Target, holo-[acyl-carrier-protein] synthase from Heliobacteriaceae: MDSMAVGCDIVEISRIREAAQRHPRFLRRVFSPAEIAECESRPNPWQSFAARFAAKEAVIKALPAGCSPALTEMEVLRDPAGKPQLFFTGAAAGLVEKSGWNGWSVSLSHDRDHAIATVIAWRTKREEAMRCDL

Starting binder, a 117-residue nanobody: EVQLVESGGGLVQTGGSLRLSCTASGSITRFLILGWYRQVPGTQYELVAGIFFGGRIDYEDSVKGRFTISRDNAKNTLYLQMNSLKPEDTGMYYCAGLQSRWLSDSWGQGTQVTVSS

This is the structural model for those sequences.
Amino acid sequence: MDSMAVGCDIVEISRIREAAQRHPRFLRRVFSPAEIAECESRPNPWQSFAARFAAKEAVIKALPAGCSPALTEMEVLRDPAGKPQLFFTGAAAGLVEKSGWNGWSVSLSHDRDHAIATVIAWRTKREEAMRCDL
Amino acid sequence: EVQLVESGGGLVQTGGSLRLSCTASGSITRFLILGWYRQVPGTQYELVAGIFFGGRIDYEDSVKGRFTISRDNAKNTLYLQMNSLKPEDTGMYYCAGLQSRWLSDSWGQGTQVTVSS
């Protein structure tokens, strides 16, 4: 039984900017209000949007086939230390729970032209958590 | 890359109806955004009606209740039923879609809708 899954995605930063310019509803249909506020607060918001888009695509790749949560319900937000964290809200939380993955980690990076995200999902066997350690 | 081709535009009197069609060269089920846009004053495009990933549908406020977007996934075709047309609906209408893969942005050539008084 698999105990981990991985997803990875890369996106051109300019394509995020162009999508938002040509499709006025792109940002709010892909990103939550909290994500938009956080990305727009940064010096280069398009790098931040691109990285989060890549993270959402990476989450989908780590999920079972046919599992397609709403993009706005897979939130990528920084904690107080500035580290990106994954949060699942609404219907996406239920889909993720049914997938059996009970832990998630994300890492983001970019260069001048591209953003990349890697996502790891894991589960621990319930029986292992209930076993008496020696 | 998916190609989009519009048809169904034309001249119609106020209160009339038109049905626009958009045929895709490939599957239309994986678009983040697939919809109809029209050019507004100032050279910007507005989304008239769109289907988003997950099936959610948005309409521009002035067309709600008069226009209906739909699609036929088996035929890779997107439709816009335009009823109760007004002169202010006159314009060039574009079928456009944004795919999640590579954020590929596809736009048709446009079809003219002219609503006479």

The site is mostly helical. The target offers a hydrophobic patch (Ile16, Ala19, Phe26 and Phe53) alongside His23, Glu57 and four arginines: Arg15, Arg22, Arg25 and Arg29. The nanobody meets it with all three CDR loops and several framework residues. Numbering is sequential along each chain and follows no antibody scheme.

Nothing here is measured at the bench: structures and binding outcomes alike are computed.

## Variant 1: p.Ser100Ala

Binder Ser100, in CDR3, only grazes target Phe53 and Glu57. Does the binder attach better after p.Ser100Ala?

Result: Yes, it is predicted to attach better than the start, and this variant becomes the working design. Ala100 grazes the same residues, so the contacts do not explain the gain.

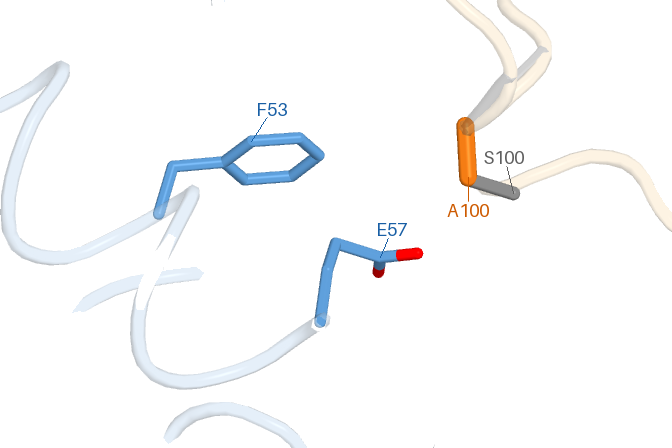
The p.Ser100Ala mutation beside target Phe53 and Glu57, with the old side chain gray, the new one orange and target residues blue. Each close-up shows one of several predicted models, with close polar atoms joined by dashes; the discussion ignores those that don't recur across predictions.

## Variant 2: p.Leu32Met

In CDR1, Leu32 rests against target Phe53. What should we expect of p.Leu32Met?

Result: Diminished binding is predicted, so Leu32 stays. Methionine reaches target Phe26 as well as Phe53, but binder Asp58 stops packing against target Arg25. The longer, more flexible chain may gain its extra contact at the expense of the overall fit.

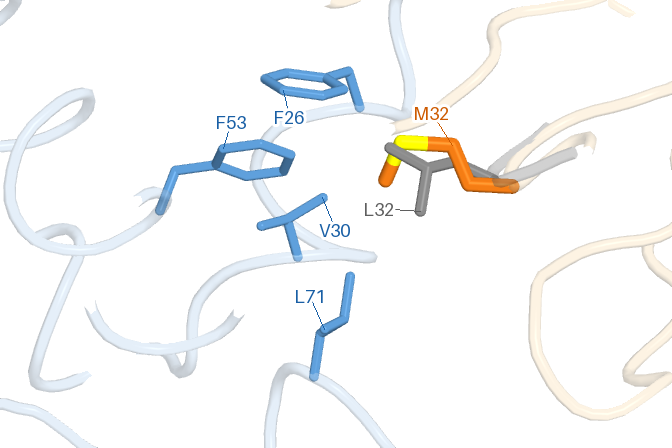
The p.Leu32Met mutation with target Phe26, Val30, Phe53 and Leu71.

## Variant 3: p.Leu32Phe/p.Phe52Tyr

Leu32 touches target Phe53, while Phe52 in CDR2 lies against target Arg25 and Arg29. Is binding increased, decreased or unchanged by p.Leu32Phe/p.Phe52Tyr?

Result: Greatly decreased in the model, and neither mutation is kept. No reliable bound structure emerges. Both side chains grow, so crowding is plausible, but their effects cannot be separated.

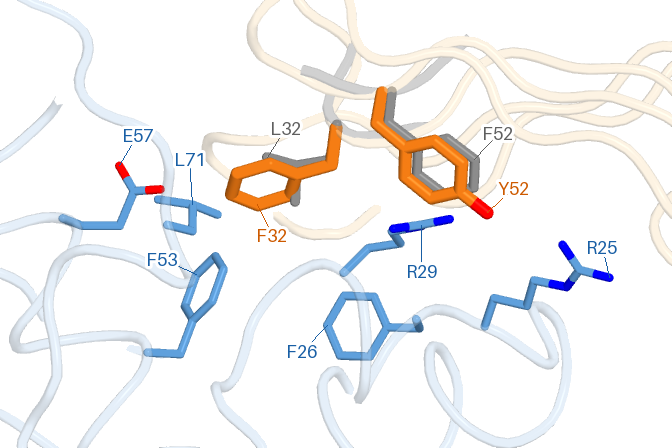
The p.Leu32Phe/p.Phe52Tyr pair amid target Arg25, Phe26, Arg29 and Phe53.

## Variant 4: p.Phe52Leu

Here Phe52 changes alone, trading its ring against target Arg25 and Arg29 for a branched aliphatic chain. Should p.Phe52Leu be avoided?

Result: Yes, predicted binding drops sharply, and Phe52 stays. The binder cannot be placed with confidence. A flat aromatic face suits arginine's guanidinium group, so hydrophobicity alone is probably not enough here.

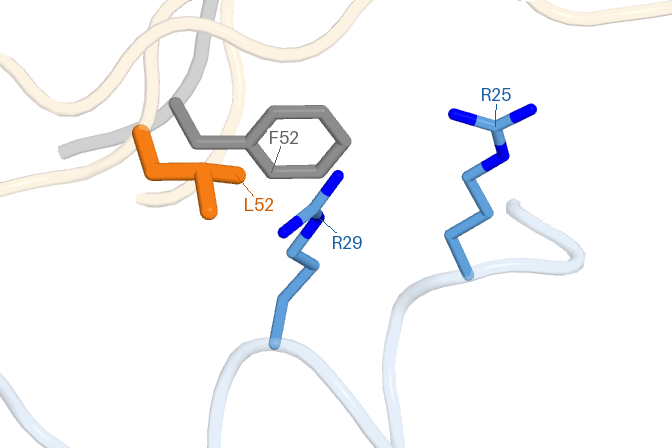
The p.Phe52Leu mutation beside target Arg25 and Arg29.

## Variant 5: p.Phe31Leu/p.Trp102Gly

Phe31 in CDR1 has no consistent contact with the target, and Trp102 in CDR3 makes a backbone hydrogen bond to target Arg15. Is it true that p.Phe31Leu/p.Trp102Gly binds more poorly than the working design?

Result: No, it is predicted to bind more strongly, and both mutations join Ala100 in the working design. Leu31 still has no steady partner, Gly102 keeps the backbone bond, and binder Arg30 gains a salt bridge to target Glu57. Shedding bulk may let the loops settle differently, though neither mutation can be credited alone.

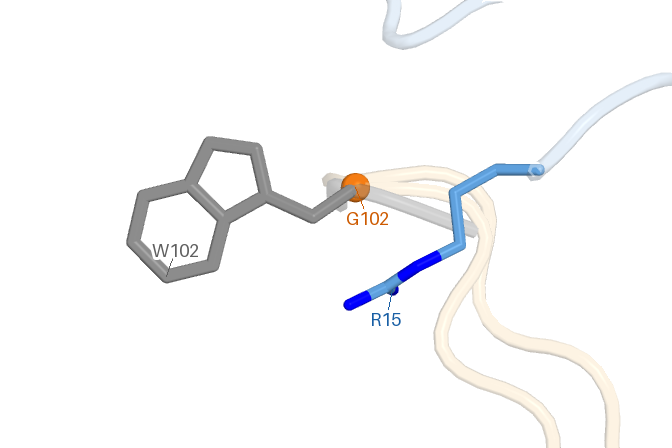
The p.Trp102Gly mutation beside target Arg15.

## Variant 6: p.Phe52Met/p.Arg56Ser

Phe52 contacts target Arg25 and Arg29, and its CDR2 neighbour Arg56 presses against that same Arg29 despite their like charges. Does p.Phe52Met/p.Arg56Ser favour or disfavour binding?

Result: It strongly disfavours modelled binding and is dropped. Met52 retains target Arg29 but loses Arg25, and Ser56 hardly reaches Arg29. Thinner packing over the arginines is a likely cause, though this pair alone cannot tell us which mutation matters.

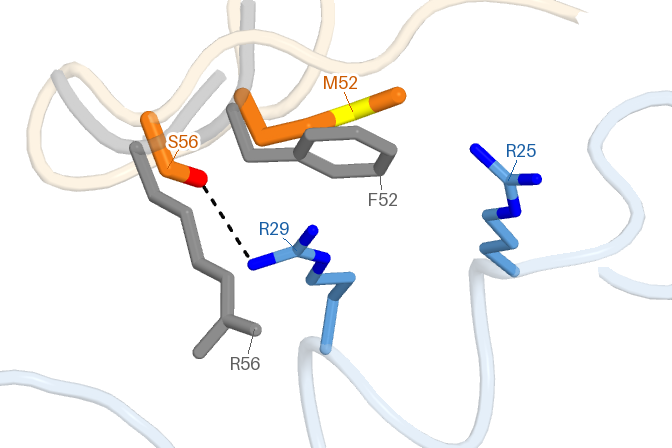
The p.Phe52Met/p.Arg56Ser pair with target Arg25 and Arg29.

## Variant 7: p.Leu32Lys/p.Asp105Tyr

Leu32 sits against target Phe53. Asp105 in CDR3 forms a salt bridge with target Arg22, and both touches and hydrogen-bonds to target His23. Does the binder attach better after p.Leu32Lys/p.Asp105Tyr?

Result: No, it is predicted to attach far less well, and the working design stands. There is no trustworthy structure to inspect. Putting a charge against a hydrophobic patch and removing a salt bridge could each be costly.

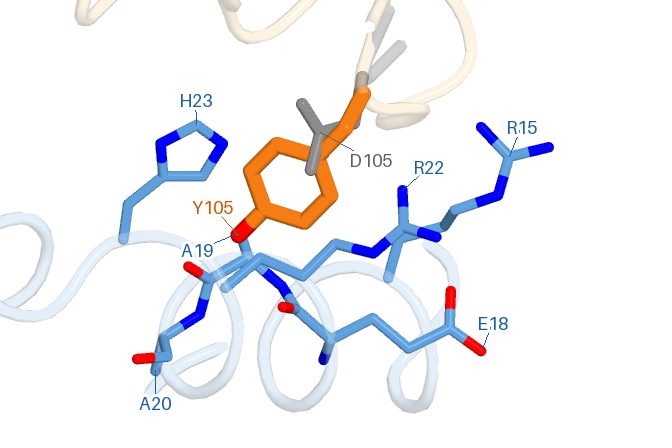
The p.Asp105Tyr mutation, overlaid on the working design's pose, near target Ala19, Arg22 and His23.

## Variant 8: p.Asp58Tyr

Asp58 in CDR2 lies against target Arg25 and, in the working design, forms salt bridges with both Arg25 and Arg29. What is the expected outcome of p.Asp58Tyr?

Result: Computed binding is diminished, so Asp58 stays. Tyr58 touches and hydrogen-bonds to target Arg25, but the salt bridges vanish, as does the contact between framework Leu47 and that arginine. A neutral hydrogen bond seems a poor substitute for complementary charge.

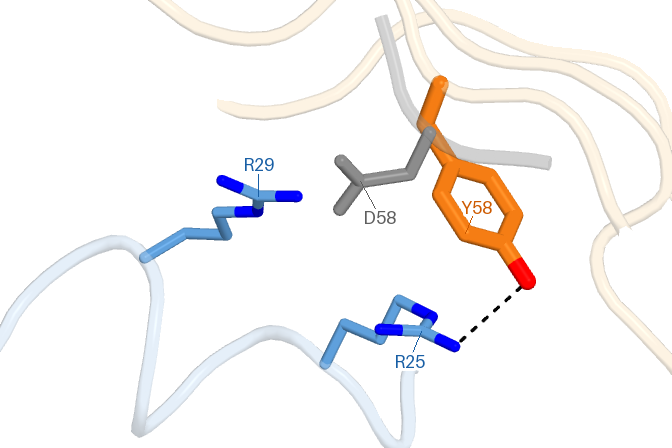
The p.Asp58Tyr mutation beside target Arg25 and Arg29.

## Variant 9: p.Arg56Ser

Now Arg56, which leans on the like-charged target Arg29, changes by itself. Does p.Arg56Ser leave binding increased, decreased or unchanged?

Result: About unchanged in the prediction, and the working design keeps Arg56. Ser56 hydrogen-bonds to target Arg29, which together with relief from repulsion may offset the lost packing. This points to p.Phe52Met, alone or in combination, as the trouble in variant 6.

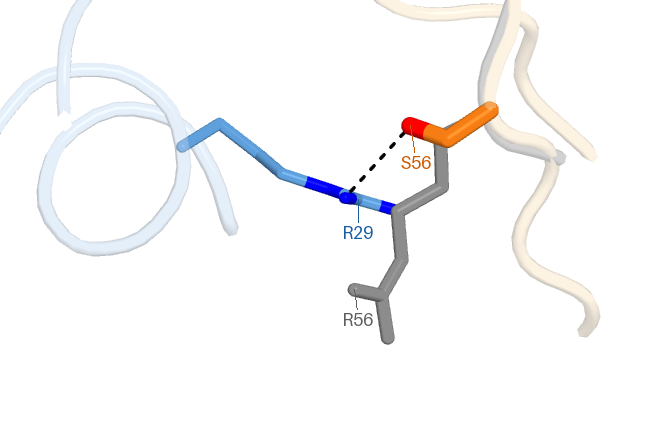
The p.Arg56Ser mutation beside target Arg29.

## Variant 10: p.Leu103Phe

Leu103 in CDR3 nestles among target Arg15, Ile16, Phe26 and Phe53. Should p.Leu103Phe be avoided?

Result: Yes, predicted binding falls steeply, and Leu103 stays. The ring keeps those partners and adds target Val11 and Ala19, but binder Gly102 loses its backbone bond to target Arg15. The extra bulk probably displaces the loop: touching more residues need not mean fitting better.

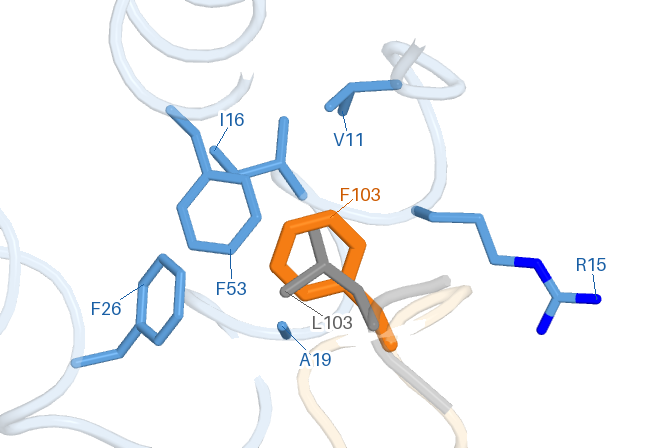
The p.Leu103Phe mutation among target Val11, Arg15, Ile16, Ala19, Phe26 and Phe53.

## Variant 11: p.Leu98Phe

Leu98, also in CDR3, fits against target Ala19, His23 and Phe26. Is it true that p.Leu98Phe binds more poorly than the working design?

Result: Yes, far more poorly by prediction, so it is set aside. The model settles on no dependable arrangement of the complex. A rigid ring may simply be too large for this space.

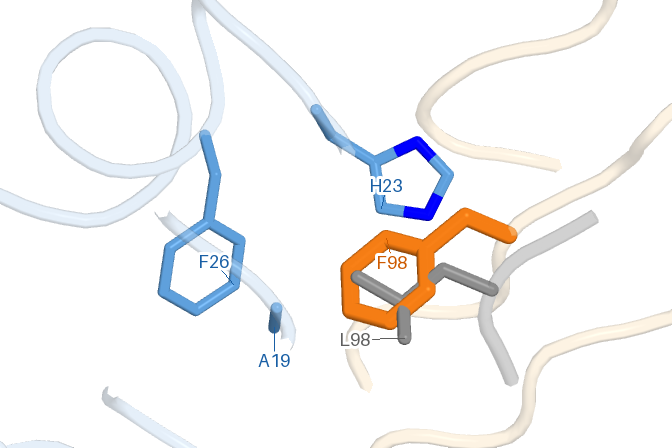
The p.Leu98Phe mutation with target Ala19, His23 and Phe26.

## Variant 12: p.Leu98Met

Methionine offers a flexible, unbranched chain where Leu98 meets target Ala19, His23 and Phe26. Does p.Leu98Met favour or disfavour binding?

Result: It heavily disfavours computed binding, and Leu98 remains. Met98 keeps target Ala19 and His23 but loses Phe26. Binder Ile33 also loses target Phe26, Leu47 leaves target Arg25, and Asp105 gives up its hydrogen bond to target His23. Taken with variant 11, this suggests that leucine's particular shape helps seat the surrounding interface.

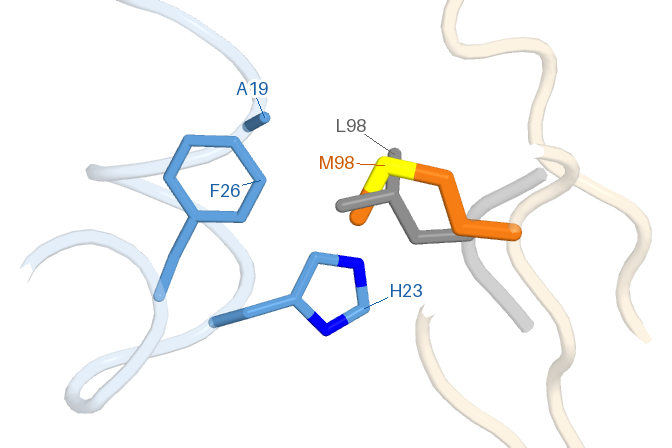
The p.Leu98Met mutation with target Ala19, His23 and Phe26.

## Variant 13: p.Ile33Glu/p.Phe52Tyr

Ile33 in CDR1 contacts target His23 and Phe26, while Phe52 covers target Arg25 and Arg29. Does the binder attach better after p.Ile33Glu/p.Phe52Tyr?

Result: No, it is expected to attach much less well, and neither mutation is kept. Its placement is too uncertain to read contacts. Burying a carboxylate against target Phe26 could be costly. Tyr52 has now appeared in two poor variants, but never alone, so its share is unknown.

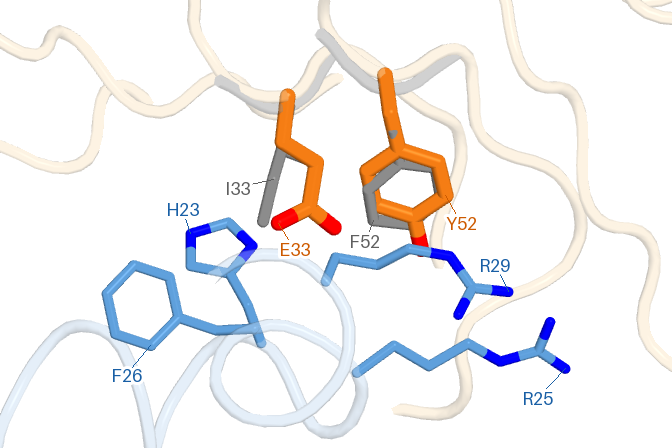
The p.Ile33Glu/p.Phe52Tyr pair, overlaid on the working design's pose, with target His23, Arg25, Phe26 and Arg29.

## Variant 14: p.Phe52Asp/p.Asp58Gln

Phe52 and Asp58 both engage target Arg25 and Arg29, one with a ring and the other with a charge. What should we expect of p.Phe52Asp/p.Asp58Gln?

Result: Greatly diminished binding is predicted, and the working design stands. Asp52 touches target Arg29 and forms a salt bridge with it, Gln58 hydrogen-bonds to both arginines, and Leu103 gains a backbone bond to target Arg22. However, framework Tyr37 loses its hold on target His23, and Arg56 no longer packs against target Arg29. The new polar links apparently cannot make up for the ring and the other lost contacts.

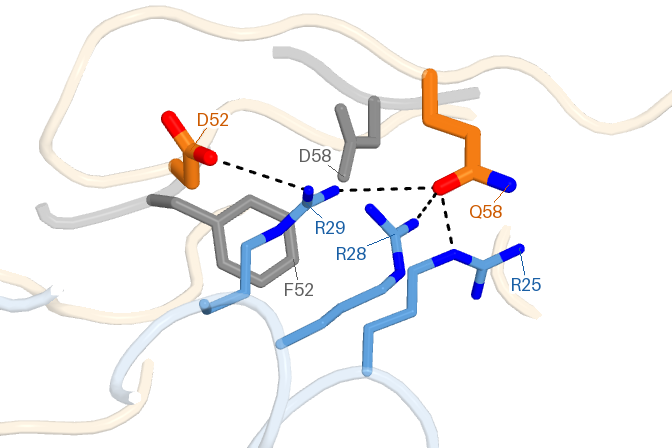
The p.Phe52Asp/p.Asp58Gln pair with target Arg25, Arg28 and Arg29.

## Variant 15: p.Arg56Gly/p.Asp58Val

Arg56 rests on target Arg29, and Asp58 pairs its charge with target Arg25 and Arg29. Is binding increased, decreased or unchanged by p.Arg56Gly/p.Asp58Val?

Result: Sharply decreased in the model, so both mutations are dropped. No convincing complex is found. Losing the acid is a plausible cause, as in variant 8, although glycine may also loosen CDR2.

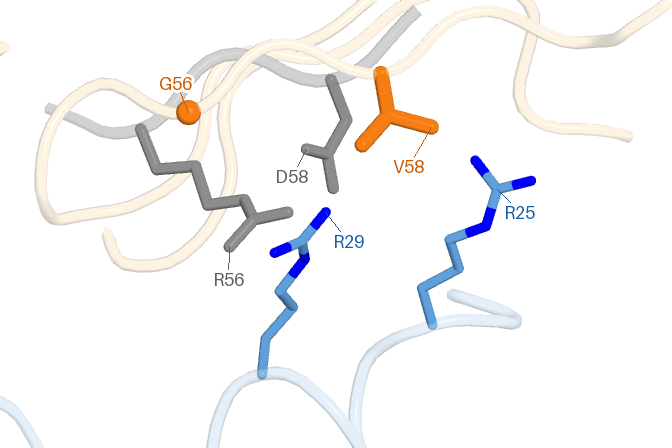
The p.Arg56Gly/p.Asp58Val pair with target Arg25 and Arg29.

## Variant 16: p.Asp105Glu

Asp105 holds target Arg22 by a salt bridge and target His23 by packing and a hydrogen bond. Glutamate carries the same charge one carbon farther out. Should p.Asp105Glu be avoided?

Result: Yes, predicted binding drops a long way, and Asp105 stays. Glu105 keeps the salt bridge and lies against target Arg22 but lets go of His23. Framework Trp107 also loses target His23, and Phe52 loses target Arg25. Length appears to matter here as well as charge.

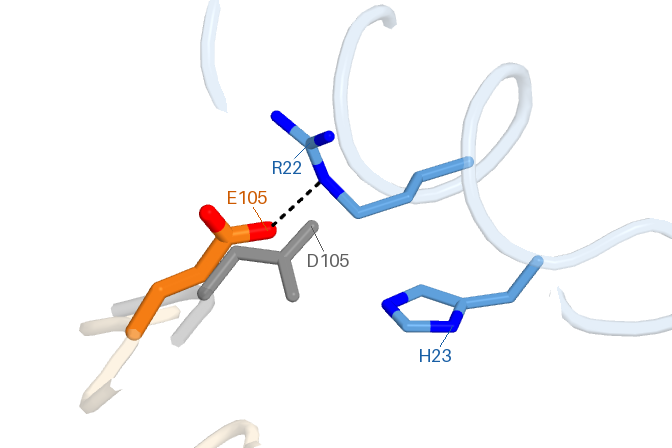
The p.Asp105Glu mutation beside target Arg22 and His23.

## What this target wants

The best design carries p.Phe31Leu/p.Ser100Ala/p.Trp102Gly. It is predicted to bind far better than the start, and its interface is modelled with confidence.

Final binder: EVQLVESGGGLVQTGGSLRLSCTASGSITRLLILGWYRQVPGTQYELVAGIFFGGRIDYEDSVKGRFTISRDNAKNTLYLQMNSLKPEDTGMYYCAGLQARGLSDSWGQGTQVTVSS

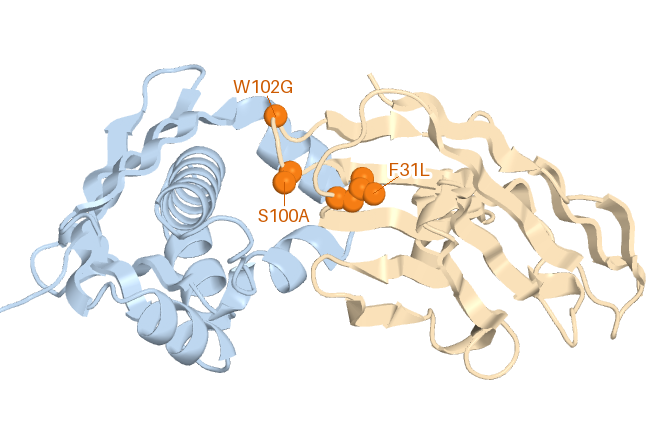
The whole final complex, with the target pale blue, the binder pale orange and side chains that differ from the start as orange spheres.

Against the target's hydrophobic patch, the predictions favour branched aliphatic side chains: binder Leu32, Leu98 and Leu103, and probably Ile33, which changes only as part of a pair. Against target Arg25 and Arg29, they favour a phenylalanine ring at binder position 52 and a negative charge at 58, while position 56 accepts arginine or serine. At 105 they favour the short acid aspartate, which engages target Arg22 and His23 together. Framework Tyr37, Leu47 and Trp107 and the binder's own Phe53 add contacts whose importance is untested.

The predicted gains come from smaller side chains where the originals make little contact: at 100, and at 31 and 102 together. The models argue against adding rings at 98 or 103, putting methionine at 32 or 98, giving up the ring at 52 or the charge at 58, and lengthening the acid at 105. Where a side chain already fits closely, even a conservative mutation can carry a large predicted cost.